The target is an archaeal KH domain-containing protein, possibly a single domain of it, and the binder is a 114-residue nanobody, numbered sequentially rather than by an antibody scheme.

Target sequence: MAFFKDKTGVSPINCIGVNGSIIFVVESGSAKKAVGQNGEKVKAISSALKKDIKIVERGKTMEDTIEKFIYPIPFNSSKVVKGTLAILLKNPEDRKKLNGNGRKTLRQLRELVKMYHQNVRSVQLL

Starting design: QVQLQESGGGLVQAGGSLRLSCAASGSIGSDSYMGWYRQAPGKQREFVAISYAEIEFYAGSVKGRFTISRDNAKNTVYLQMNSLEPEDTAVYYCNVVQNDKSYWGQGTQVTVSA

The nanobody sits mainly on the target's strands. In CDR2, Phe57 lies across target Ser77, Ser78, Lys79, Ala86, Leu88 and Leu126, while Ile55 covers Lys79, Val81 and Ala86. Binder Tyr33, Ile50 and Tyr52 also converge on target Leu126, and framework Phe47 rests on Leu88. In CDR3, Val97 meets the target's helical Arg95. Salt bridges join binder Glu54 to target Lys82 and binder Asp100 to target Arg103.

All structures and outcomes here come from computation, with no affinity measured. Each variant is built on and compared with the reference, the best design up to that point.

## Variant 1: I50Q/D100E

Here I50Q/D100E lowers predicted binding. In the reference, Ile50 packs against target Leu126 and Asp100 pairs with target Arg103. The variant has no reliable pose. A polar amide beside leucine is a plausible cost, but the longer acid could also contribute.

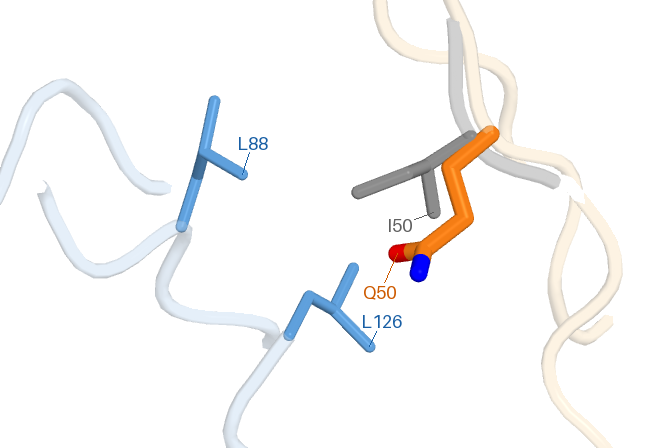
I50Q laid onto the reference pose near target Leu88 and Leu126, with the old side chain gray, the new one orange and target residues blue. In every panel, a dashed line is a polar contact in that particular model; only those that persist from model to model count as bonds in the text.

## Variant 2: I55F

With I55F in place, modelled binding is weaker than for the reference. Ile55 fits against target Lys79, Val81 and Ala86, whereas the phenylalanine variant cannot be placed with confidence. Both residues are hydrophobic, so the ring's bulk or shape is the likelier problem.

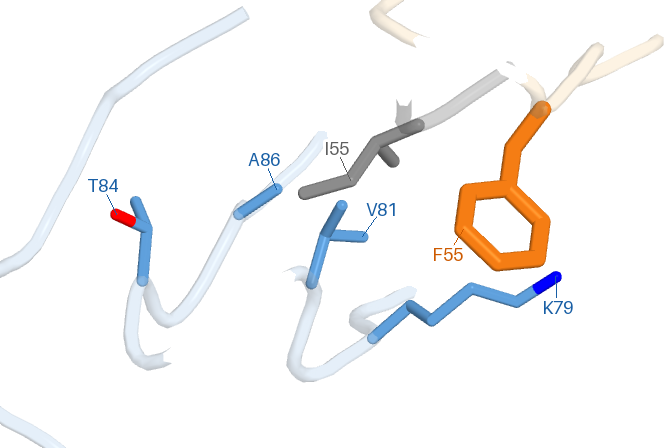
I55F beside target Lys79, Val81, Thr84 and Ala86.

## Variant 3: F57W

The F57W replacement seems to leave predicted binding unchanged. Tryptophan keeps target Lys79, Ala86 and Leu126 but gives up Ser77, Ser78 and Leu88. Binder Tyr52 takes over target Ala86 from Ile55, and binder Trp104 reaches target Pro92, while Glu56 loses its backbone hydrogen bond to target Lys79. Gains and losses apparently cancel, and the reference stays.

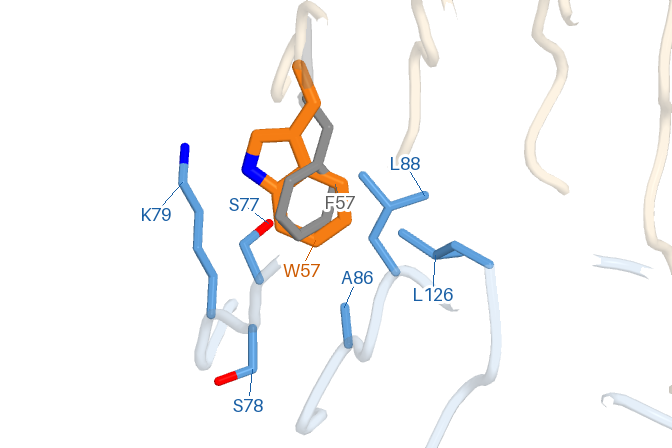
F57W among target Ser77, Ser78, Lys79, Ala86, Leu88 and Leu126.

## Variant 4: I55T/F57Y

What I55T/F57Y does is reduce expected binding. Both replacements bring hydroxyls into the CDR2 surface that covers target Val81, Ala86 and Leu88, and no dependable pose results. Burying polar groups there may be costly, though neither replacement is tested alone.

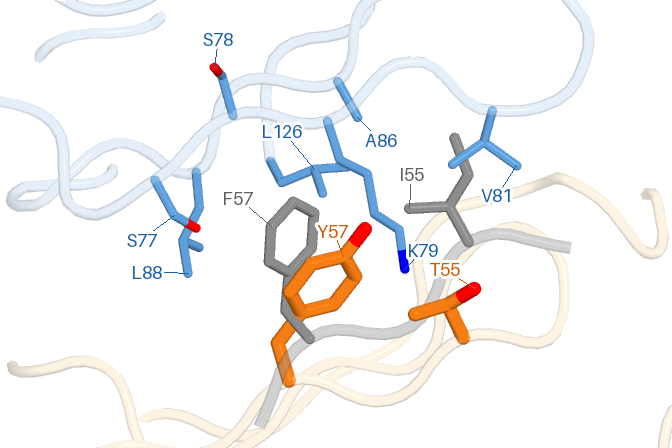
I55T/F57Y near target Lys79, Val81, Ala86, Leu88 and Leu126.

## Variant 5: F57L

F57L rates as a loss for predicted binding, and its pose is uncertain. Leucine remains hydrophobic but probably lacks the broad face with which Phe57 spans the target from Ser77 across to Leu126.

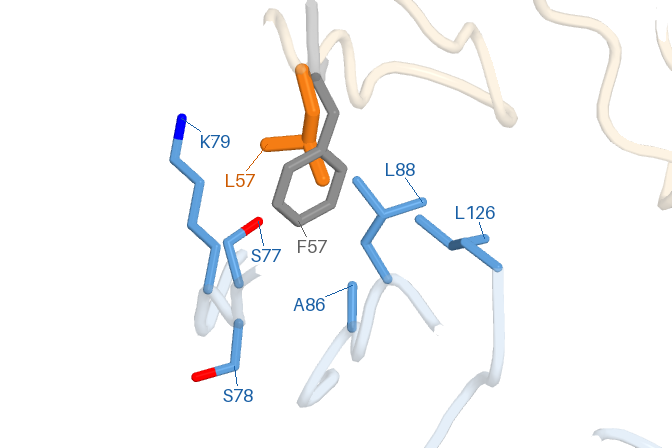
F57L among target Ser77, Ser78, Lys79, Ala86, Leu88 and Leu126.

## Variant 6: I50L/Y52F

For I50L/Y52F, the prediction is reduced binding. Both original residues contact target Leu126, and Tyr52 also lies against target Gln124. Shifting a branch and removing a hydroxyl are conservative changes, yet no convincing pose remains, and the contacts cannot say which is responsible.

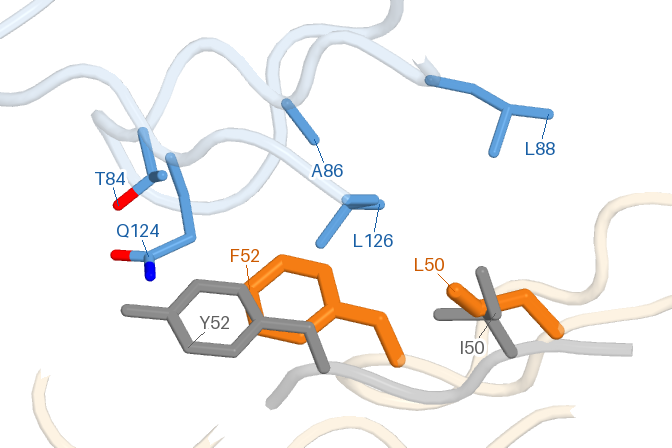
I50L/Y52F near target Ala86, Leu88, Gln124 and Leu126.

## Variant 7: F57W/N99G

Here F57W/N99G raises predicted binding, and the variant becomes the reference. Binder Asn99 has no lasting contact, whereas Gly99 hydrogen-bonds through its backbone to target Gln124. Trp57 covers target Lys79, Ala86, Leu88 and Leu126. Binder Tyr37 and Asn95 gain hydrogen bonds to target Arg95, although Asp100 loses its salt bridge and Glu56 its backbone bond.

Since F57W alone is neutral, the gain points to N99G, at least alongside tryptophan. Removing the asparagine may let CDR3 settle closer.

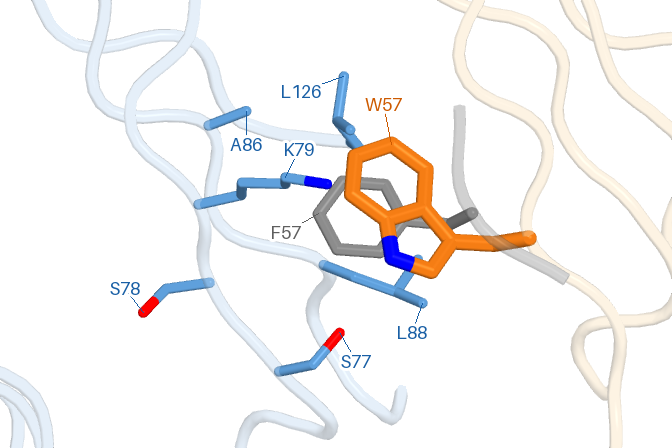
F57W against target Lys79, Ala86, Leu88 and Leu126, with Ser77 and Ser78 nearby.

## Variant 8: I55E/S102N

With I55E/S102N in place, modelled binding is about the same as for the reference. Glu55 still touches target Val81 and turns the packing against Lys79 into a salt bridge. Asn102 preserves the serine's hydrogen bond to target Arg95, while Trp57 slips off target Leu88. Position 55 appears to accept a charge that has a partner, but the pair is not carried forward.

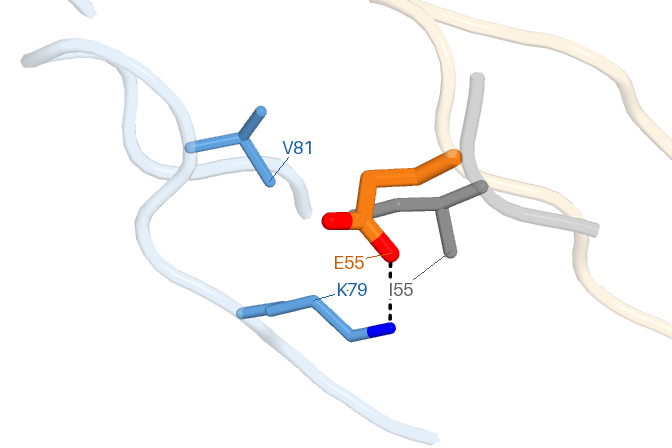
I55E beside target Lys79 and Val81.

## Variant 9: W57Y/N95Q/V97E

The W57Y/N95Q/V97E combination seems to hurt predicted binding badly, leaving no trustworthy pose. It shrinks the ring on the target's strands, lengthens the amide that bonds to target Arg95, and puts a charge where Val97 grazes target Arg95, Gln124 and Leu125. Any of these could contribute.

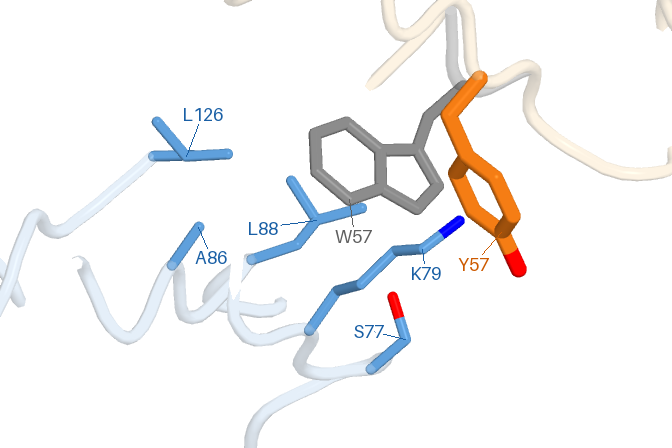
W57Y laid onto the reference pose near target Ser77, Lys79, Ala86, Leu88 and Leu126.

## Variant 10: G99V

What G99V does is leave expected binding as it was. Valine keeps the backbone hydrogen bond to target Gln124, although binder Tyr33 loses one to target Arg95. The bond at position 99 evidently does not require glycine's small size or flexibility. Gly99 stays in the reference.

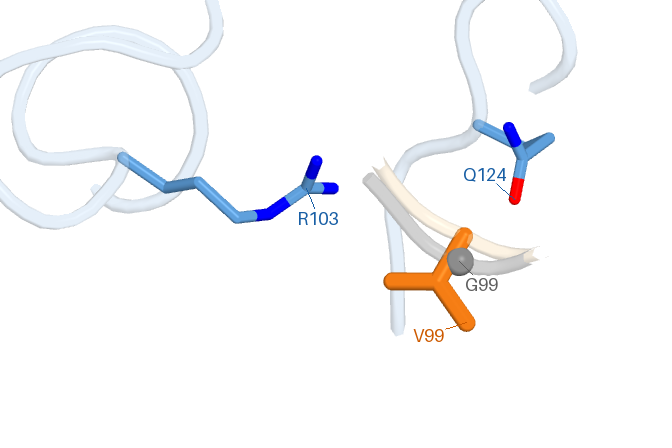
G99V near target Arg103 and Gln124.

## Variant 11: D31Q

D31Q rates as neutral for predicted binding. Asp31 in CDR1 has no persistent contact, and glutamine only brushes target Lys82. Binder Ala53 gains contact with target Val81, while Tyr33 loses its bond to target Arg95. Position 31 looks peripheral, and the replacement is not kept.

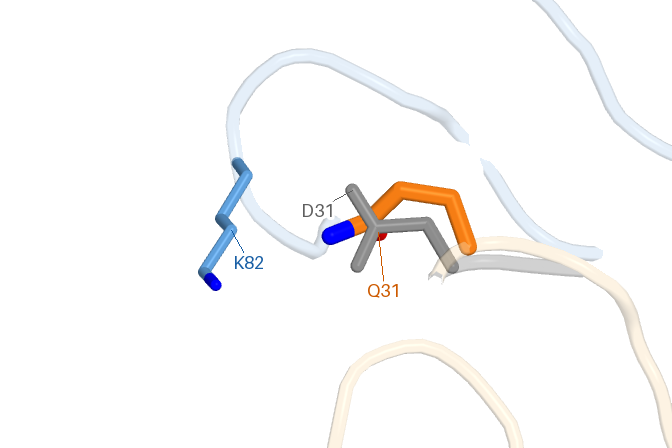
D31Q near target Lys82.

## Variant 12: D31G/V97Y/D100Y

For D31G/V97Y/D100Y, the prediction is much weaker binding, with no reliable pose. In the reference, Val97 sits lightly by target Arg95, Gln124 and Leu125, and Asp100 rests on the target's Asn99. Given how little Asp31 touches, crowding by the new CDR3 rings is a reasonable suspicion, though glycine could also loosen CDR1.

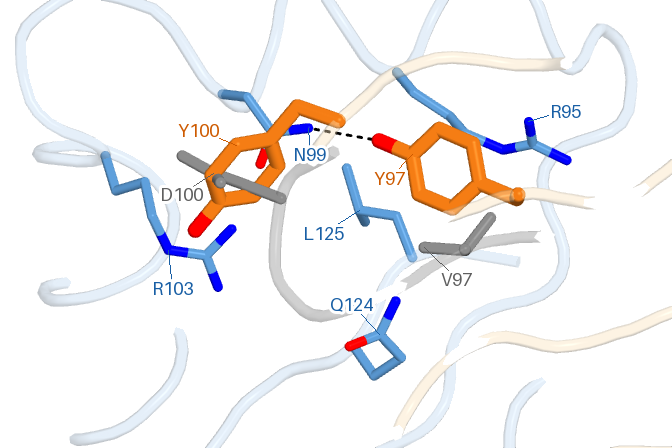
V97Y/D100Y near target Arg95, Asn99, Arg103, Gln124 and Leu125.

## Variant 13: N95Y

Here N95Y raises predicted binding and becomes the reference. The asparagine's hydrogen bond to target Arg95 gives way to a ring packed against target Pro92 and Leu126. Binder Tyr33 and Tyr37 also lose their bonds to that arginine, but Tyr33 gains target Ala86 and Gln124, and Tyr52 moves from target Ala86 to Val81. Added nonpolar contact between helix and strand seems to outweigh the lost hydrogen bonds.

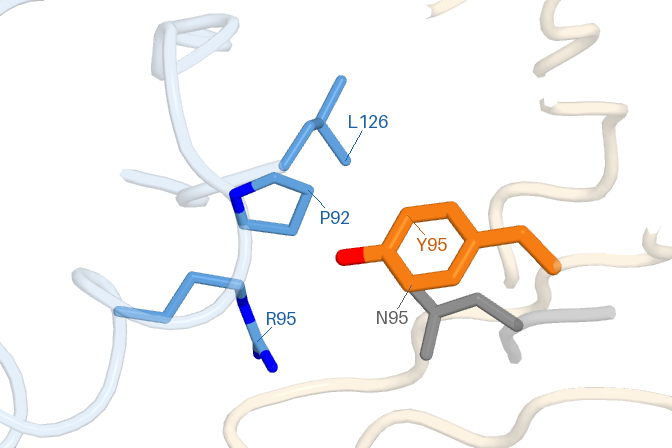
N95Y beside target Pro92, Arg95 and Leu126.

## Variant 14: W57T/V97D/D100Q

With W57T/V97D/D100Q in place, modelled binding is far weaker than for the reference, and the pose is unresolved. There, Trp57 spans its strand patch and hydrogen-bonds to target Ser77, Val97 packs on target Leu126, and Asp100 bonds through its backbone to target Arg95. Threonine probably covers too little, and aspartate beside leucine may add a penalty, but the effects are not separated.

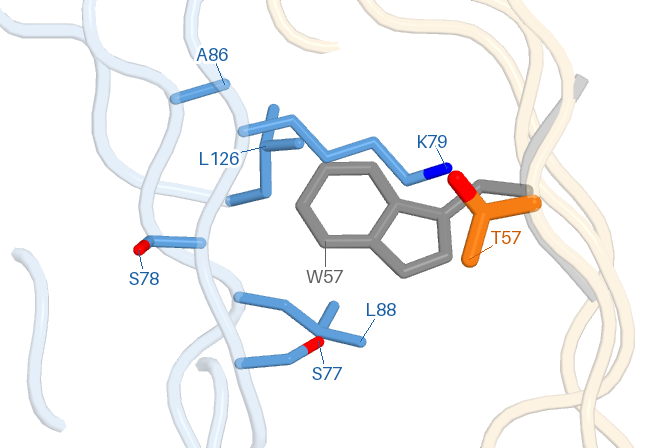
W57T laid onto the reference pose near target Ser77, Ser78, Lys79, Ala86, Leu88 and Leu126.

## Variant 15: W57L/D100E/S102Y

The W57L/D100E/S102Y combination seems to cost a great deal of predicted binding. Leu57 only skims target Lys79, abandoning the rest of the tryptophan's patch. Glu100 forms a salt bridge with target Arg103. Tyr102 trades the serine's bond to target Arg95 for packing against it and a bond to the backbone of target Leu125. These CDR3 contacts apparently cannot offset the missing ring, a reading consistent with F57L.

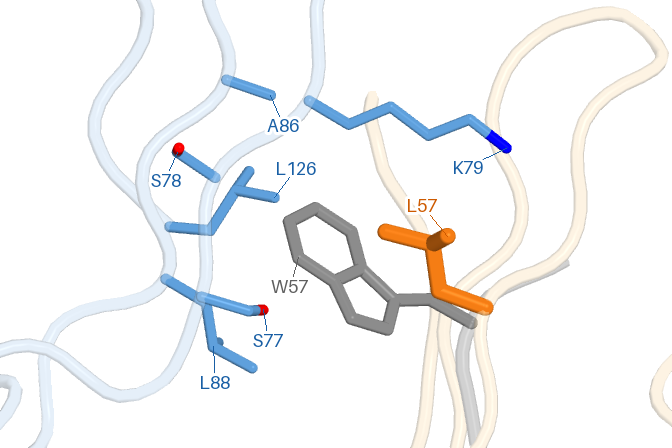
W57L among target Ser77, Ser78, Lys79, Ala86, Leu88 and Leu126.

## Variant 16: Y33L/I55L/G99S

What Y33L/I55L/G99S does is reduce expected binding. Leu55 matches isoleucine's contacts with target Lys79 and Val81. Leu33 keeps target Leu126 but leaves Ala86 and Gln124, which binder Tyr52 picks up. Ser99 lacks the glycine's backbone bonds to target Arg95 and Gln124, and binder Tyr95 and Val97 lose target Leu126. A looser CDR3 may explain the decline, without singling out one replacement.

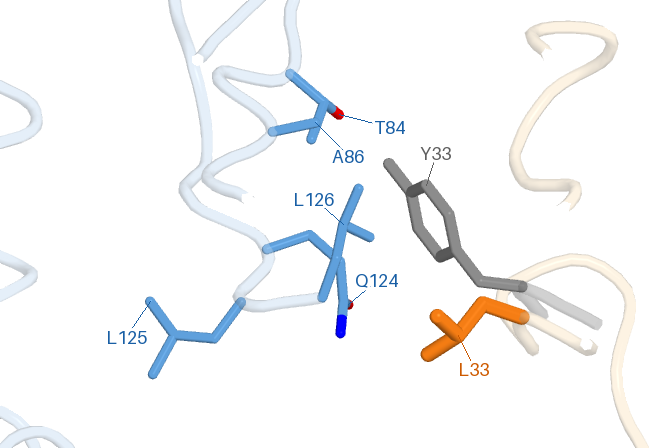
Y33L near target Thr84, Ala86, Gln124, Leu125 and Leu126.

## Variant 17: I50V

I50V rates as a loss for predicted binding. One carbon shorter, valine no longer holds contact with target Leu126. Binder Tyr33 also leaves target Ala86 and Gln124, while Tyr52 shifts toward target Gln124 and Leu126 and Glu54 pairs with target Lys82. Isoleucine's reach seems important, and the poorer variants containing Gln50 or Leu50 are compatible with a need for its shape and nonpolar character too.

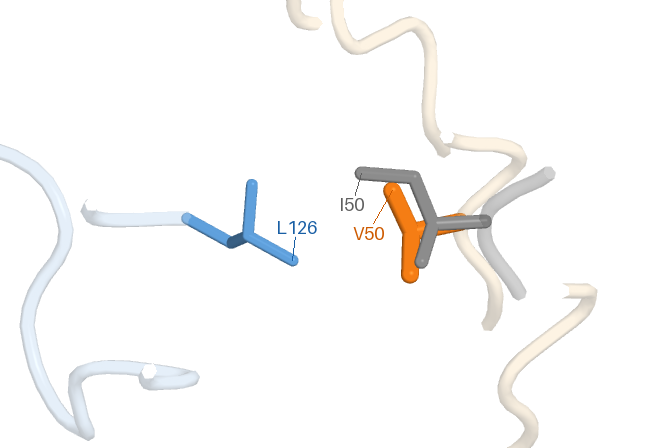
I50V beside target Leu126.

## Variant 18: Y33A/A53M/N95D relative to the start

Applied to the reference as Y33A/A53M/Y95D, this set enhances predicted binding and is carried forward. Ala33 surrenders most of the tyrosine's packing, with binder Tyr52 taking up target Ala86 and Gln124. Met53 reaches target Val81, where alanine only grazes Lys82. Asp95 exchanges packing on target Pro92 and Leu126 for a salt bridge with target Arg95, and binder Tyr37 bonds to that arginine again. Trp57 loses target Ala86 and its bond to Ser77.

Charge pairing and new hydrophobic contact plausibly outweigh the removed rings, but no replacement can be credited individually.

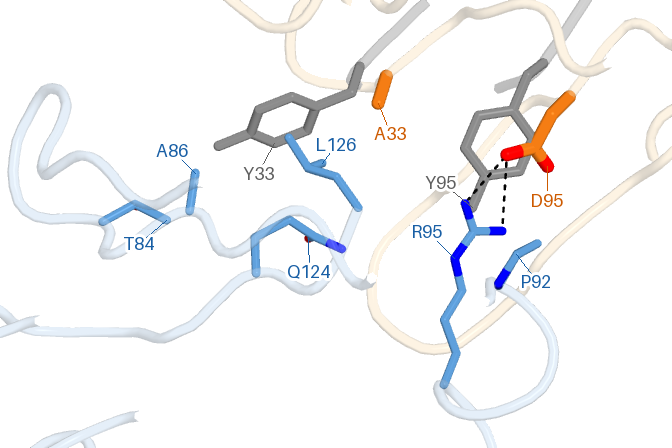
Y33A/Y95D near target Ala86, Pro92, Arg95, Gln124 and Leu126.

## Variant 19: Y52D/D95V/V97E

Here Y52D/D95V/V97E sharply lowers predicted binding, and the pose shifts. Asp52 hydrogen-bonds to target Gln124 and touches Leu126 but loses the tyrosine's contact with Ala86. Val95 has no lasting partner, and Glu97 takes over the salt bridge to target Arg95 while lying against Pro92 and Leu126. Binder Tyr37 loses its bond to the arginine. Acids pressed against nonpolar surface may cost more than the new polar contacts return.

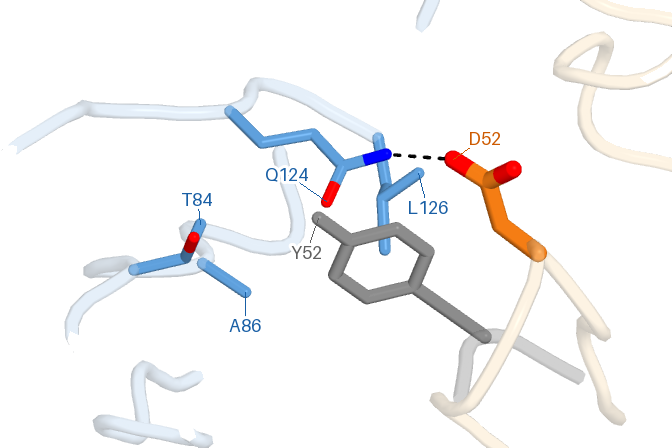
Y52D near target Thr84, Ala86, Gln124 and Leu126.

## The final design and the target's preferences

The best design is variant 18, carrying Y33A/A53M/F57W/N95D/N99G relative to the start. Its predicted binding is far stronger than the starting design's, and its modelled interface is confident.

Final design: QVQLQESGGGLVQAGGSLRLSCAASGSIGSDSAMGWYRQAPGKQREFVAISYMEIEWYAGSVKGRFTISRDNAKNTVYLQMNSLEPEDTAVYYCDVVQGDKSYWGQGTQVTVSA

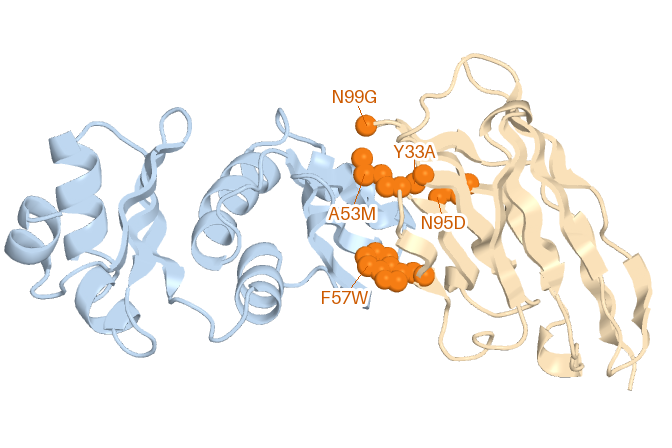
The final complex, with the target pale blue, the binder pale orange and side chains that differ from the start as orange spheres.

On the target's strands, the predictions favor broad nonpolar coverage. Binder position 57 suits tryptophan or phenylalanine over target Lys79, Leu88 and Leu126. Position 50 favors isoleucine, and Tyr52 covers target Ala86, Gln124 and Leu126. Target Val81 accommodates flexible or aliphatic chains such as Met53 and Ile55.

At the helix, the predictions favor either tyrosine at binder position 95 against target Pro92 or, together with Ala33 and Met53, aspartate paired with target Arg95. Binder Tyr37 and Ser102 add hydrogen bonds to that arginine. Glycine or valine at binder position 99 preserves the backbone bond to target Gln124.

The predictions argue against leucine at binder position 57, phenylalanine at 55 and valine at 50. Tyrosine or threonine at 57, acids at 52 or 97, and tyrosines at 97 and 100 also warrant caution, although these appear only in combinations. Extra salt bridges should not be expected to make up for lost packing on the strands.